# Editing a helical minibinder against a VapC family toxin

The starting design is a 67-residue minibinder that lays two helices against a type II toxin-antitoxin system VapC family toxin from Nitrobacteraceae.

Target sequence: MKPALSGSVLYLDSNIFIYAVQKSHQWAEVAEGLLAAIEEGRVRAVASELVLAEVLAKPFADRNAAHIEQYQRLLSSGAGFSMAGVSREVLLLAAQLRGNKGLKLFDAIHVATAQLASRDYFLTQDERLGRALADQPKWLKLSEIM

Starting binder: DDDDDESDEDKEERKENAVEIAAAFFRAKDRKFRAAVASGDLEEAIDIIIRMIRFLERFIRNWEELQ

Predicted structure:
């Protein structure tokens, strides 16, 4: 694995944002560093708007206004970062991935979004999700960055 | 892919990426640290230092594995 991050576009699943907001995970600081580089425009990244549904449920249930605000700020398009919609084409491909690979619905939507966006790398620590990519796009782990 | 025989070129690229991420992390933490000191929030300032230490420990371990 040898991406030049400054010349690549990363697809991010929900866990990078969770690590950065909750700060208790072993990868919290690395996730923060990566997100800081993206915010500065040094690394380009894409995430699905599906992430909003995945990450906001808990802070809404907990009435945690600070986390709600943090996630909404992190999940806004800006320099180097864009949010991809959950289109009909994404959903049709996700259904195919669910049927062929047995993926959970949200995982299939993430993989479909990354494939249709033709991103260079999919960043996830989830082994099952990473293997399901079948190198389209290539799987990148945080340990391969730091 | 966690293969055993990463090329020298691949290792060098990972070193460059790690330094870029580290630089971004420290720039962000420096801004927050200065703000915490200016506002007298010592607990926040110390927490930032602790998290910078955690980052450096991981950076060093990763760097040593690339040698």
């Amino acid at each position: 694995m040898k991406p030049a991050l400054s010349g690549s576009v990363l697809y991010l699943d929900s866990n990078i944002f969770i690590y950065a907001v909750q700060k208790s995970h072993q990868w919290a600081e690395v996730a923060e560093g990566l997100l800081a580089a993206i915010e500065e425009g040094r690394v380009r990244a894409v995430a699905s708007e599906l992430v909003l549904a995945e990450v906001l449920a808990k802070p809404f249930a907990d009435r945690n206004a600070a986390h709600i605000e943090q996630y909404q700020r992190l999940l806004s398009s800006g320099a180097g970062f864009s949010m991809a919609g959950v289109s009909r084409e994404v959903l049709l491909l996700a259904a195919q991935l669910r049927g062929n690979k047995g993926l959970k619905l949200f995982d299939a939507i993430h993989v479909a979004t990354a494939q249709l966006a033709s991103r260079d790398y999919f960043l996830t620590q989830d082994e099952r999700l990473g293997r399901a990519l079948a190198d389209q796009p290539k799987w990148l782990k945080l340990s391969e960055i730091m | 892919d966690d293969d055993d025989d990463e090329s020298d070129e691949d290792k060098e690229e990972r070193k460059e990426n790690a330094v870029e991420i580290a630089a971004a992390f420290f720039r962000a933490k420096d801004r927050k640290f200065r703000a915490a000191v200016a506002s007298g929030d010592l607990e926040e300032a110390i927490d930032i230092i602790i998290r910078m230490i955690r980052f450096l420990e991981r950076f060093i371990r990763n760097w040593e594995e690339l040698q």

The binder's first helix runs from the target's N-terminal loop across a helical face bearing Glu29, Glu32, Gly33 and Ala36. Its second helix meets the target's Gln26, Trp27, Glu29, Val30 and C-terminal Met146.

All structures and outcomes here come from prediction, and no affinity has been measured. Each variant is built on, and compared with, the best design so far, called the baseline.

## p.Phe25Ala

The binder is altered at Phe25, which rests on the target's Glu29, Glu32 and Gly33, by substituting alanine. Its predicted grip is thereby greatly loosened, and no reliable pose remains. Glycine leaves room for a ring to lie against the target helix, and a methyl group probably cannot fill that space.

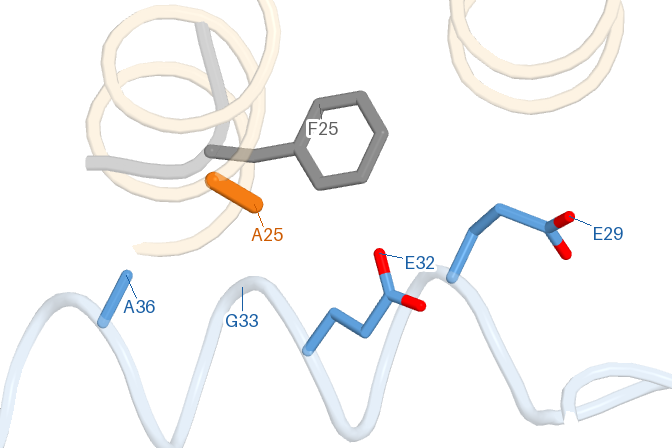
Binder edit p.Phe25Ala on the baseline pose near target Glu29, Glu32 and Gly33, with the old side chain gray, the new one orange and target residues blue. Here and below, any dashes link polar atoms that lie close in one sampled model; the text goes by what most predictions agree on, which may be fewer bonds.

## p.Glu20Arg, p.Ile21Tyr and p.Phe25Trp

Binder Glu20 grazes the target's Ser6, Arg42 and Val43, while Ile21 lies on its Leu5, Gly33 and Leu34, next to binder Phe25. Carrying arginine, tyrosine and tryptophan here, the binder forms a far weaker predicted interaction, with no dependable placement. The bulkier rings may crowd the interface, or the arginine may repel target Arg42.

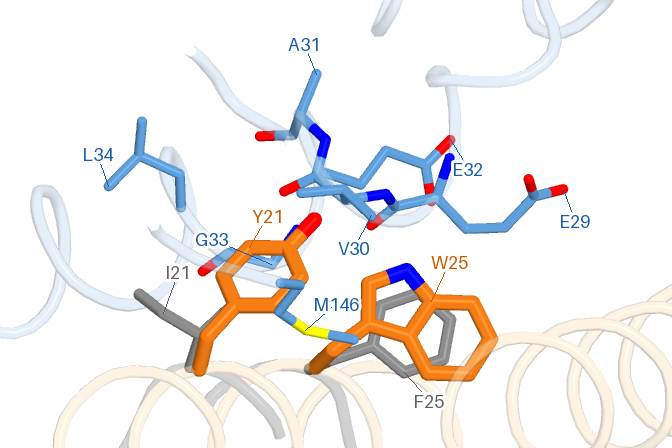
Binder edits p.Ile21Tyr and p.Phe25Trp on the baseline pose, around target Glu29, Gly33 and Leu34.

## p.Glu6His

Histidine replaces binder Glu6, a loop residue without lasting target contact. As far as predicted binding goes, the edit is severely detrimental. The pose becomes uncertain, which the contacts do not explain.

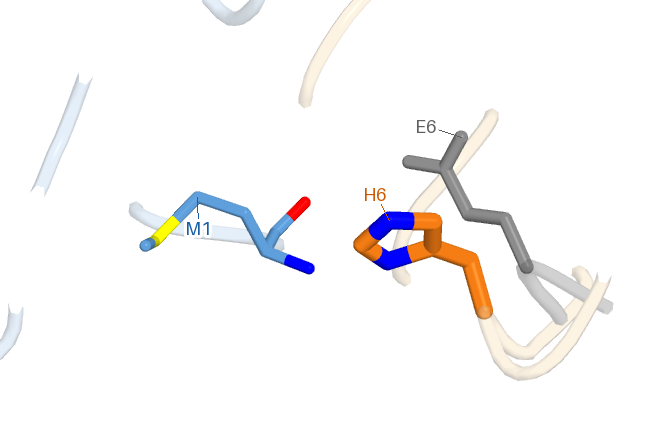
Binder edit p.Glu6His on the baseline pose, with target Met1.

## p.Glu13Lys, p.Phe25Trp and p.Ala28Glu

Besides enlarging binder Phe25, this variant reverses the charge of Glu13, which packs along target Lys2 to Ala4 and hydrogen-bonds to the Ala4 backbone. It also makes Ala28, which brushes target Ala36, acidic. From what the model says, the combination likely diminishes binding sharply, leaving no trustworthy complex. Repulsion between the new lysine and target Lys2 is one candidate cause, though any of the edits could contribute.

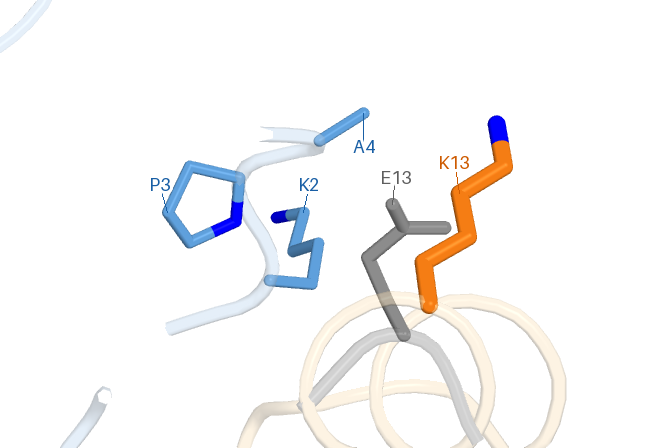
Binder edit p.Glu13Lys on the baseline pose, beside target Lys2, Pro3 and Ala4.

## p.Glu13Gln, p.Arg51Gln and p.Phe59Trp

Glutamine replaces both binder Glu13 and Arg51, which forms salt bridges with target Glu29 and Glu32 but lies near the like-charged Lys23. Binder Phe59, resting on target Met146, becomes tryptophan. If these edits are applied, binding is expected to fall steeply. No convincing pose emerges, so lost polar contacts cannot be distinguished from crowding by the larger ring.

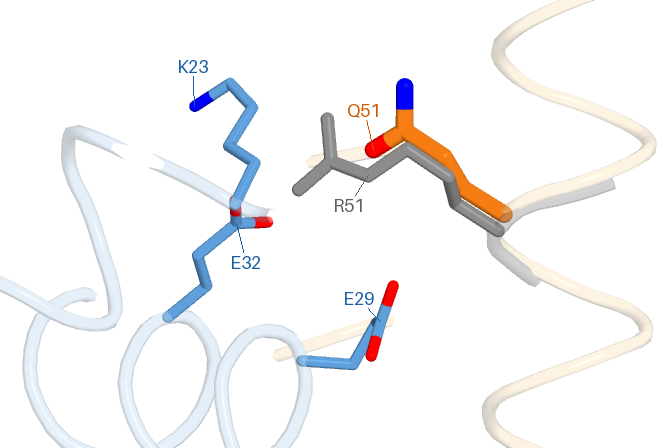
Binder edit p.Arg51Gln on the baseline pose, among target Lys23, Glu29 and Glu32.

## p.Ala18Met and p.Arg51Ser

The binder is altered by lengthening Ala18, which touches target Met146, and shortening the salt-bridging Arg51. Its predicted grip is thereby tightened, and this variant becomes the baseline.

Binder Met18 keeps the Met146 contact, Ser51 only skims the target's glutamates, and Ile21 gains target Ile145. Fuller nonpolar packing at the target's C terminus may explain the gain, although neither edit is tested alone. The gain comes despite losing the Arg51 salt bridges and a hydrogen bond from binder Arg58 to target Gln26.

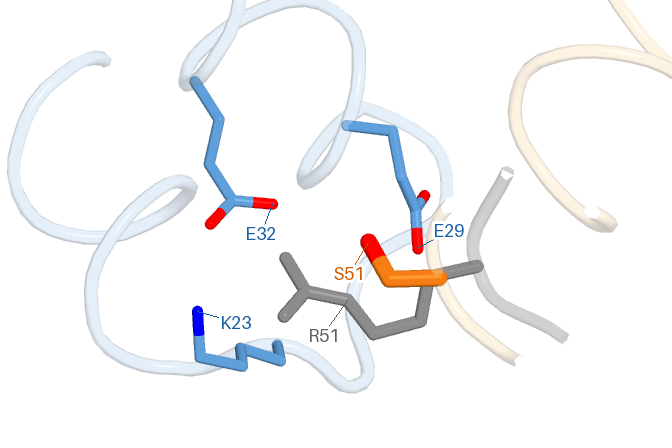
Binder edit p.Arg51Ser with target Lys23, Glu29 and Glu32.

## p.Glu20Ile

Binder Glu20 makes only glancing contact with target Ser6, Arg42 and Val43. Carrying isoleucine instead, the binder forms a stronger predicted interaction than the baseline, and the edit is kept. Ile20 adds target Ala37 to those light contacts. A nonpolar side chain plausibly suits Ala37 and Val43 better than a carboxylate does.

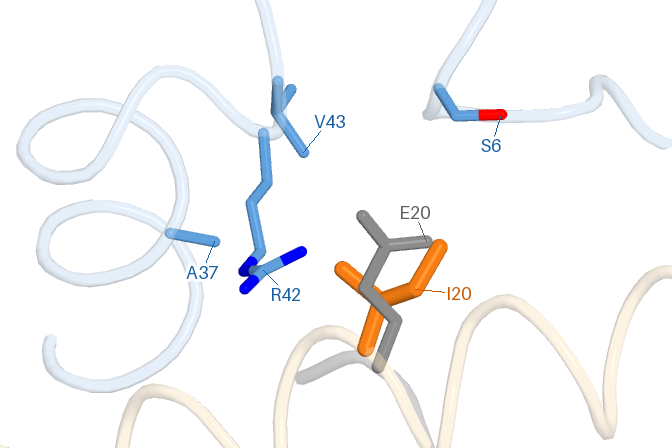
Binder edit p.Glu20Ile near target Ser6, Ala37, Arg42 and Val43.

## p.Asp1Asn, p.Glu6Met and p.Ala28Leu

Binder Asp1 has no steady partner, Glu6 now brushes target Lys2, and Ala28 just reaches target Ala36. For predicted binding, changing them to asparagine, methionine and leucine is beneficial, and all are carried forward. Asn1 stays free, while Met6 packs against Lys2 and Leu28 against Ala36. Either firmer contact could account for the improvement.

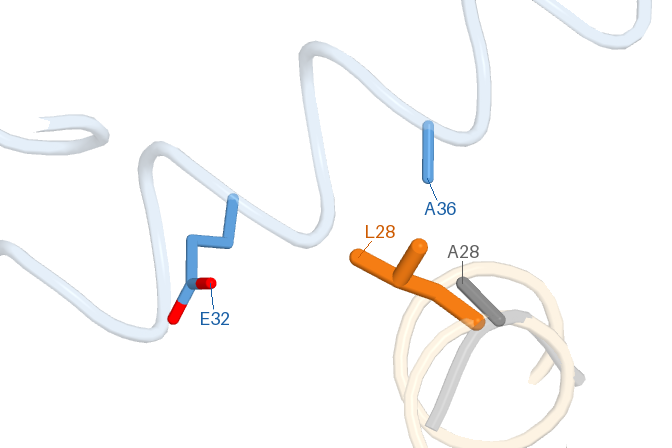
Binder edit p.Ala28Leu beside target Glu32 and Ala36.

## p.Asp2Glu, p.Asn17Val and p.Ser51Lys

Binder Asp2 lacks a stable contact, Asn17 hydrogen-bonds to the backbone of target Pro3 and Leu5, and Ser51 now rests on target Glu29. According to the model, substituting glutamate, valine and lysine likely diminishes binding, so the baseline stands.

Val17 still touches Leu5, but its side chain cannot hydrogen-bond. Binder Glu13 also loses target Ala4, and Met18 loses Met146. These losses probably outweigh the new salt bridge from Lys51 to target Glu32.

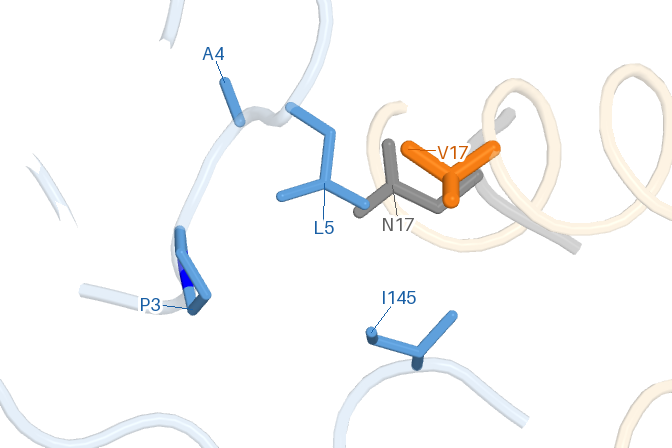
Binder edit p.Asn17Val against target Pro3, Ala4, Leu5 and Ile145.

## p.Arg14Met, p.Met18Asp and p.Phe25Met

Binder Arg14 hydrogen-bonds to the backbone of target Ser143, Met18 lies on target Met146, and Phe25 covers target Gly33. If they become methionine, aspartate and methionine, predicted binding drops heavily and the pose is no longer credible. A charge against Met146 and the missing ring are both plausible causes.

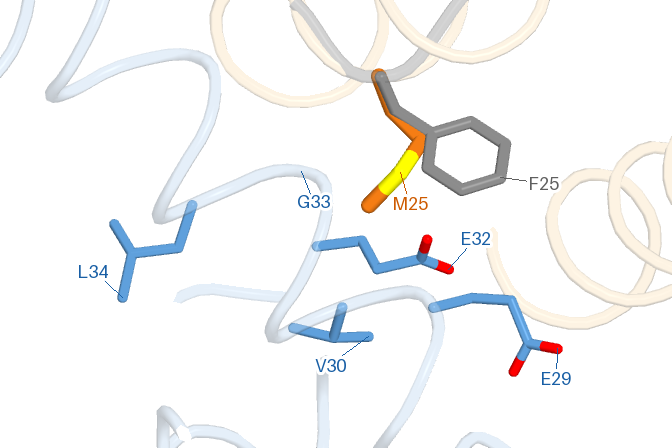
Binder edit p.Phe25Met on the baseline pose, over target Glu29, Glu32 and Gly33.

## p.Ile21Trp, p.Ala24Gly and p.Phe25Tyr

This variant enlarges binder Phe25 and Ile21, the latter seated among target Leu5, Gly33, Ile145 and Met146. It also strips the methyl group from Ala24, which touches target Ala36 and Ala37. The modelled grip is thereby much loosened, with no well-defined complex. The rings may overfill the site, and glycine may destabilize the binder's helix.

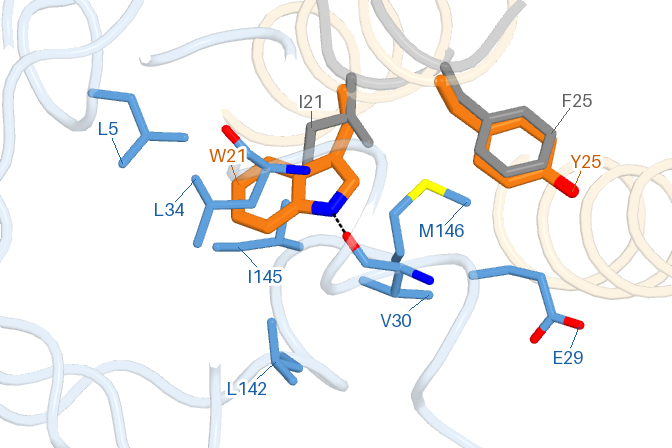
Binder edits p.Ile21Trp and p.Phe25Tyr near target Leu5, Glu29, Leu34, Ile145 and Met146.

## p.Glu13Ile, p.Lys32Gln and p.Glu43Ala

Binder Glu13 contacts target Pro3 and Ala4, binder Lys32 sits near the like-charged target Lys23, and binder Glu43 has no regular partner. Carrying isoleucine, glutamine and alanine here, the binder is predicted to interact more strongly, giving a new baseline.

Ile13 packs on Ala4 without the former hydrogen bond, Gln32 grazes target Glu32, and Ala43 remains free. Binder Phe55 gains target Val30. Reduced repulsion and nonpolar packing may both help.

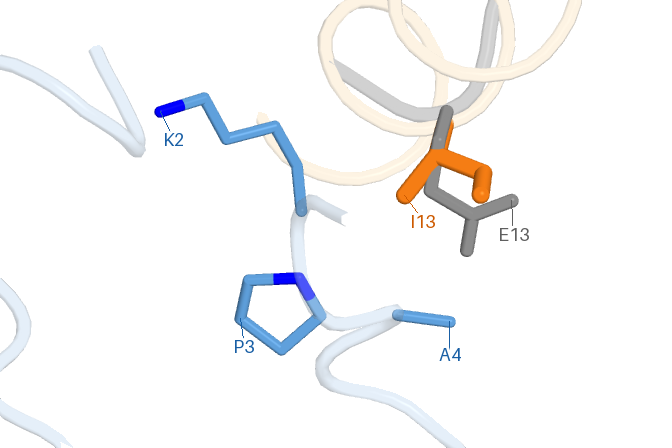
Binder edit p.Glu13Ile beside target Lys2, Pro3 and Ala4.

## p.Ile20Ala and p.Leu28Glu

Binder Ile20 lightly touches target Ser6, Ala37, Arg42 and Val43, while Leu28 covers target Ala36. In terms of computed binding, changing them to alanine and glutamate is strongly detrimental, and the pose is unresolved. Both edits remove nonpolar surface, and Glu28, present in an earlier unfavorable variant too, may be repelled by this acidic target helix.

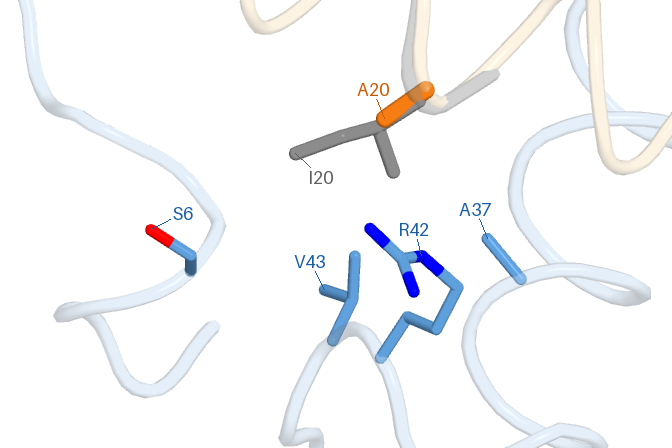
Binder edit p.Ile20Ala on the baseline pose, near target Ser6, Ala37, Arg42 and Val43.

## p.Ser7Thr

Threonine replaces binder Ser7, a loop residue with no persistent target contact. The model suggests this likely has no appreciable effect on binding, and serine stays. Thr7 also lacks a partner, presumably leaving the interface undisturbed.

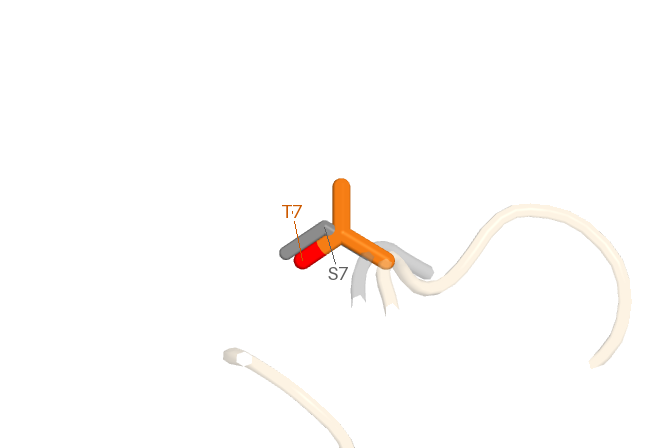
Binder edit p.Ser7Thr, with no target residue close enough to draw.

## p.Ile13Val and p.Arg14Met

Binder Ile13 rests on target Ala4, and Arg14 engages target Ser143, Glu144 and Ile145. If they become valine and methionine, predicted binding stays about flat, so neither edit is adopted. Val13 touches Lys2 and Ala4, while Met14 keeps only Glu144. A new hydrogen bond from binder Asp10 to the target's Lys2 backbone may offset the one lost at Ser143.

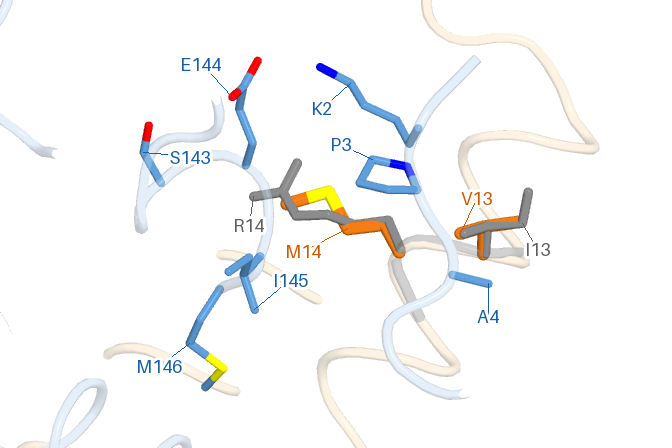
Binder edits p.Ile13Val and p.Arg14Met with target Lys2 to Ala4 and Ser143 to Met146.

## p.Phe55Leu

Leucine replaces binder Phe55, which packs against target Glu29, Val30 and Met146. The predicted grip is kept much as it was, and the baseline is retained. Leu55 reaches the same residues, although binder Ile21 and Asn62 lose Met146. Nonpolar bulk seems to matter more here than aromaticity.

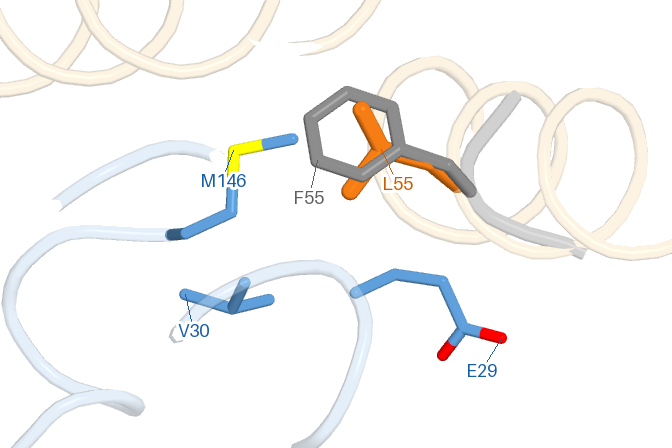
Binder edit p.Phe55Leu against target Glu29, Val30 and Met146.

## The resulting design

The best design carries p.Asp1Asn, p.Glu6Met, p.Glu13Ile, p.Ala18Met, p.Glu20Ile, p.Ala28Leu, p.Lys32Gln, p.Glu43Ala and p.Arg51Ser. It is predicted to bind far better than the starting design, with a confidently modelled interface.

Final binder: NDDDDMSDEDKEIRKENMVIIAAAFFRLKDRQFRAAVASGDLAEAIDIIISMIRFLERFIRNWEELQ

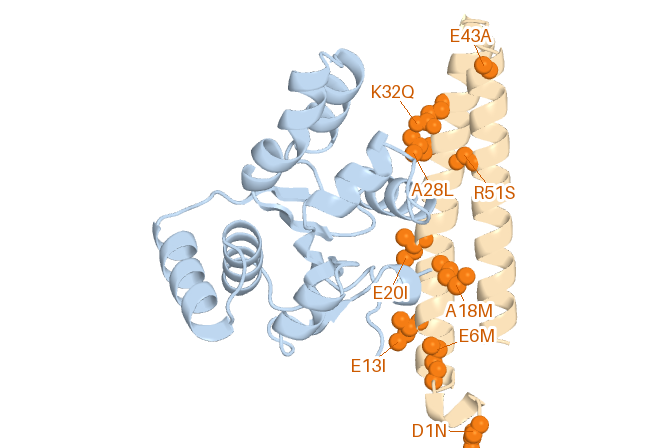
The final complex, with the target pale blue, the binder pale orange and side chains that differ from the start as orange spheres.

## What the target asks of a binder

The predictions favor a nonpolar stripe along the binder's first helix: Met18 on target Met146, Ile21 between target Leu5 and Ile145, Ala24 and Leu28 at target Ala36, and Phe25 over target Gly33. Single edits support keeping Phe25 and placing isoleucine at position 20. On the second helix, Phe55 and Phe59 cover target Met146, with leucine serving about as well at 55.

Polar contacts border this stripe. Binder Asn17 and Arg58 hydrogen-bond to target backbone, while Arg27, Lys29 and Arg54 pair with target Glu40, Glu32 and Glu29. The arginines at binder positions 14 and 51 appear replaceable.

The predictions disfavor alanine at binder position 25 and, for unclear reasons, histidine at 6. On the weaker evidence of combined edits, they also argue against aromatic residues at 21, other replacements at 25, acids at 18 or 28, and giving up the hydrogen bonds of Asn17.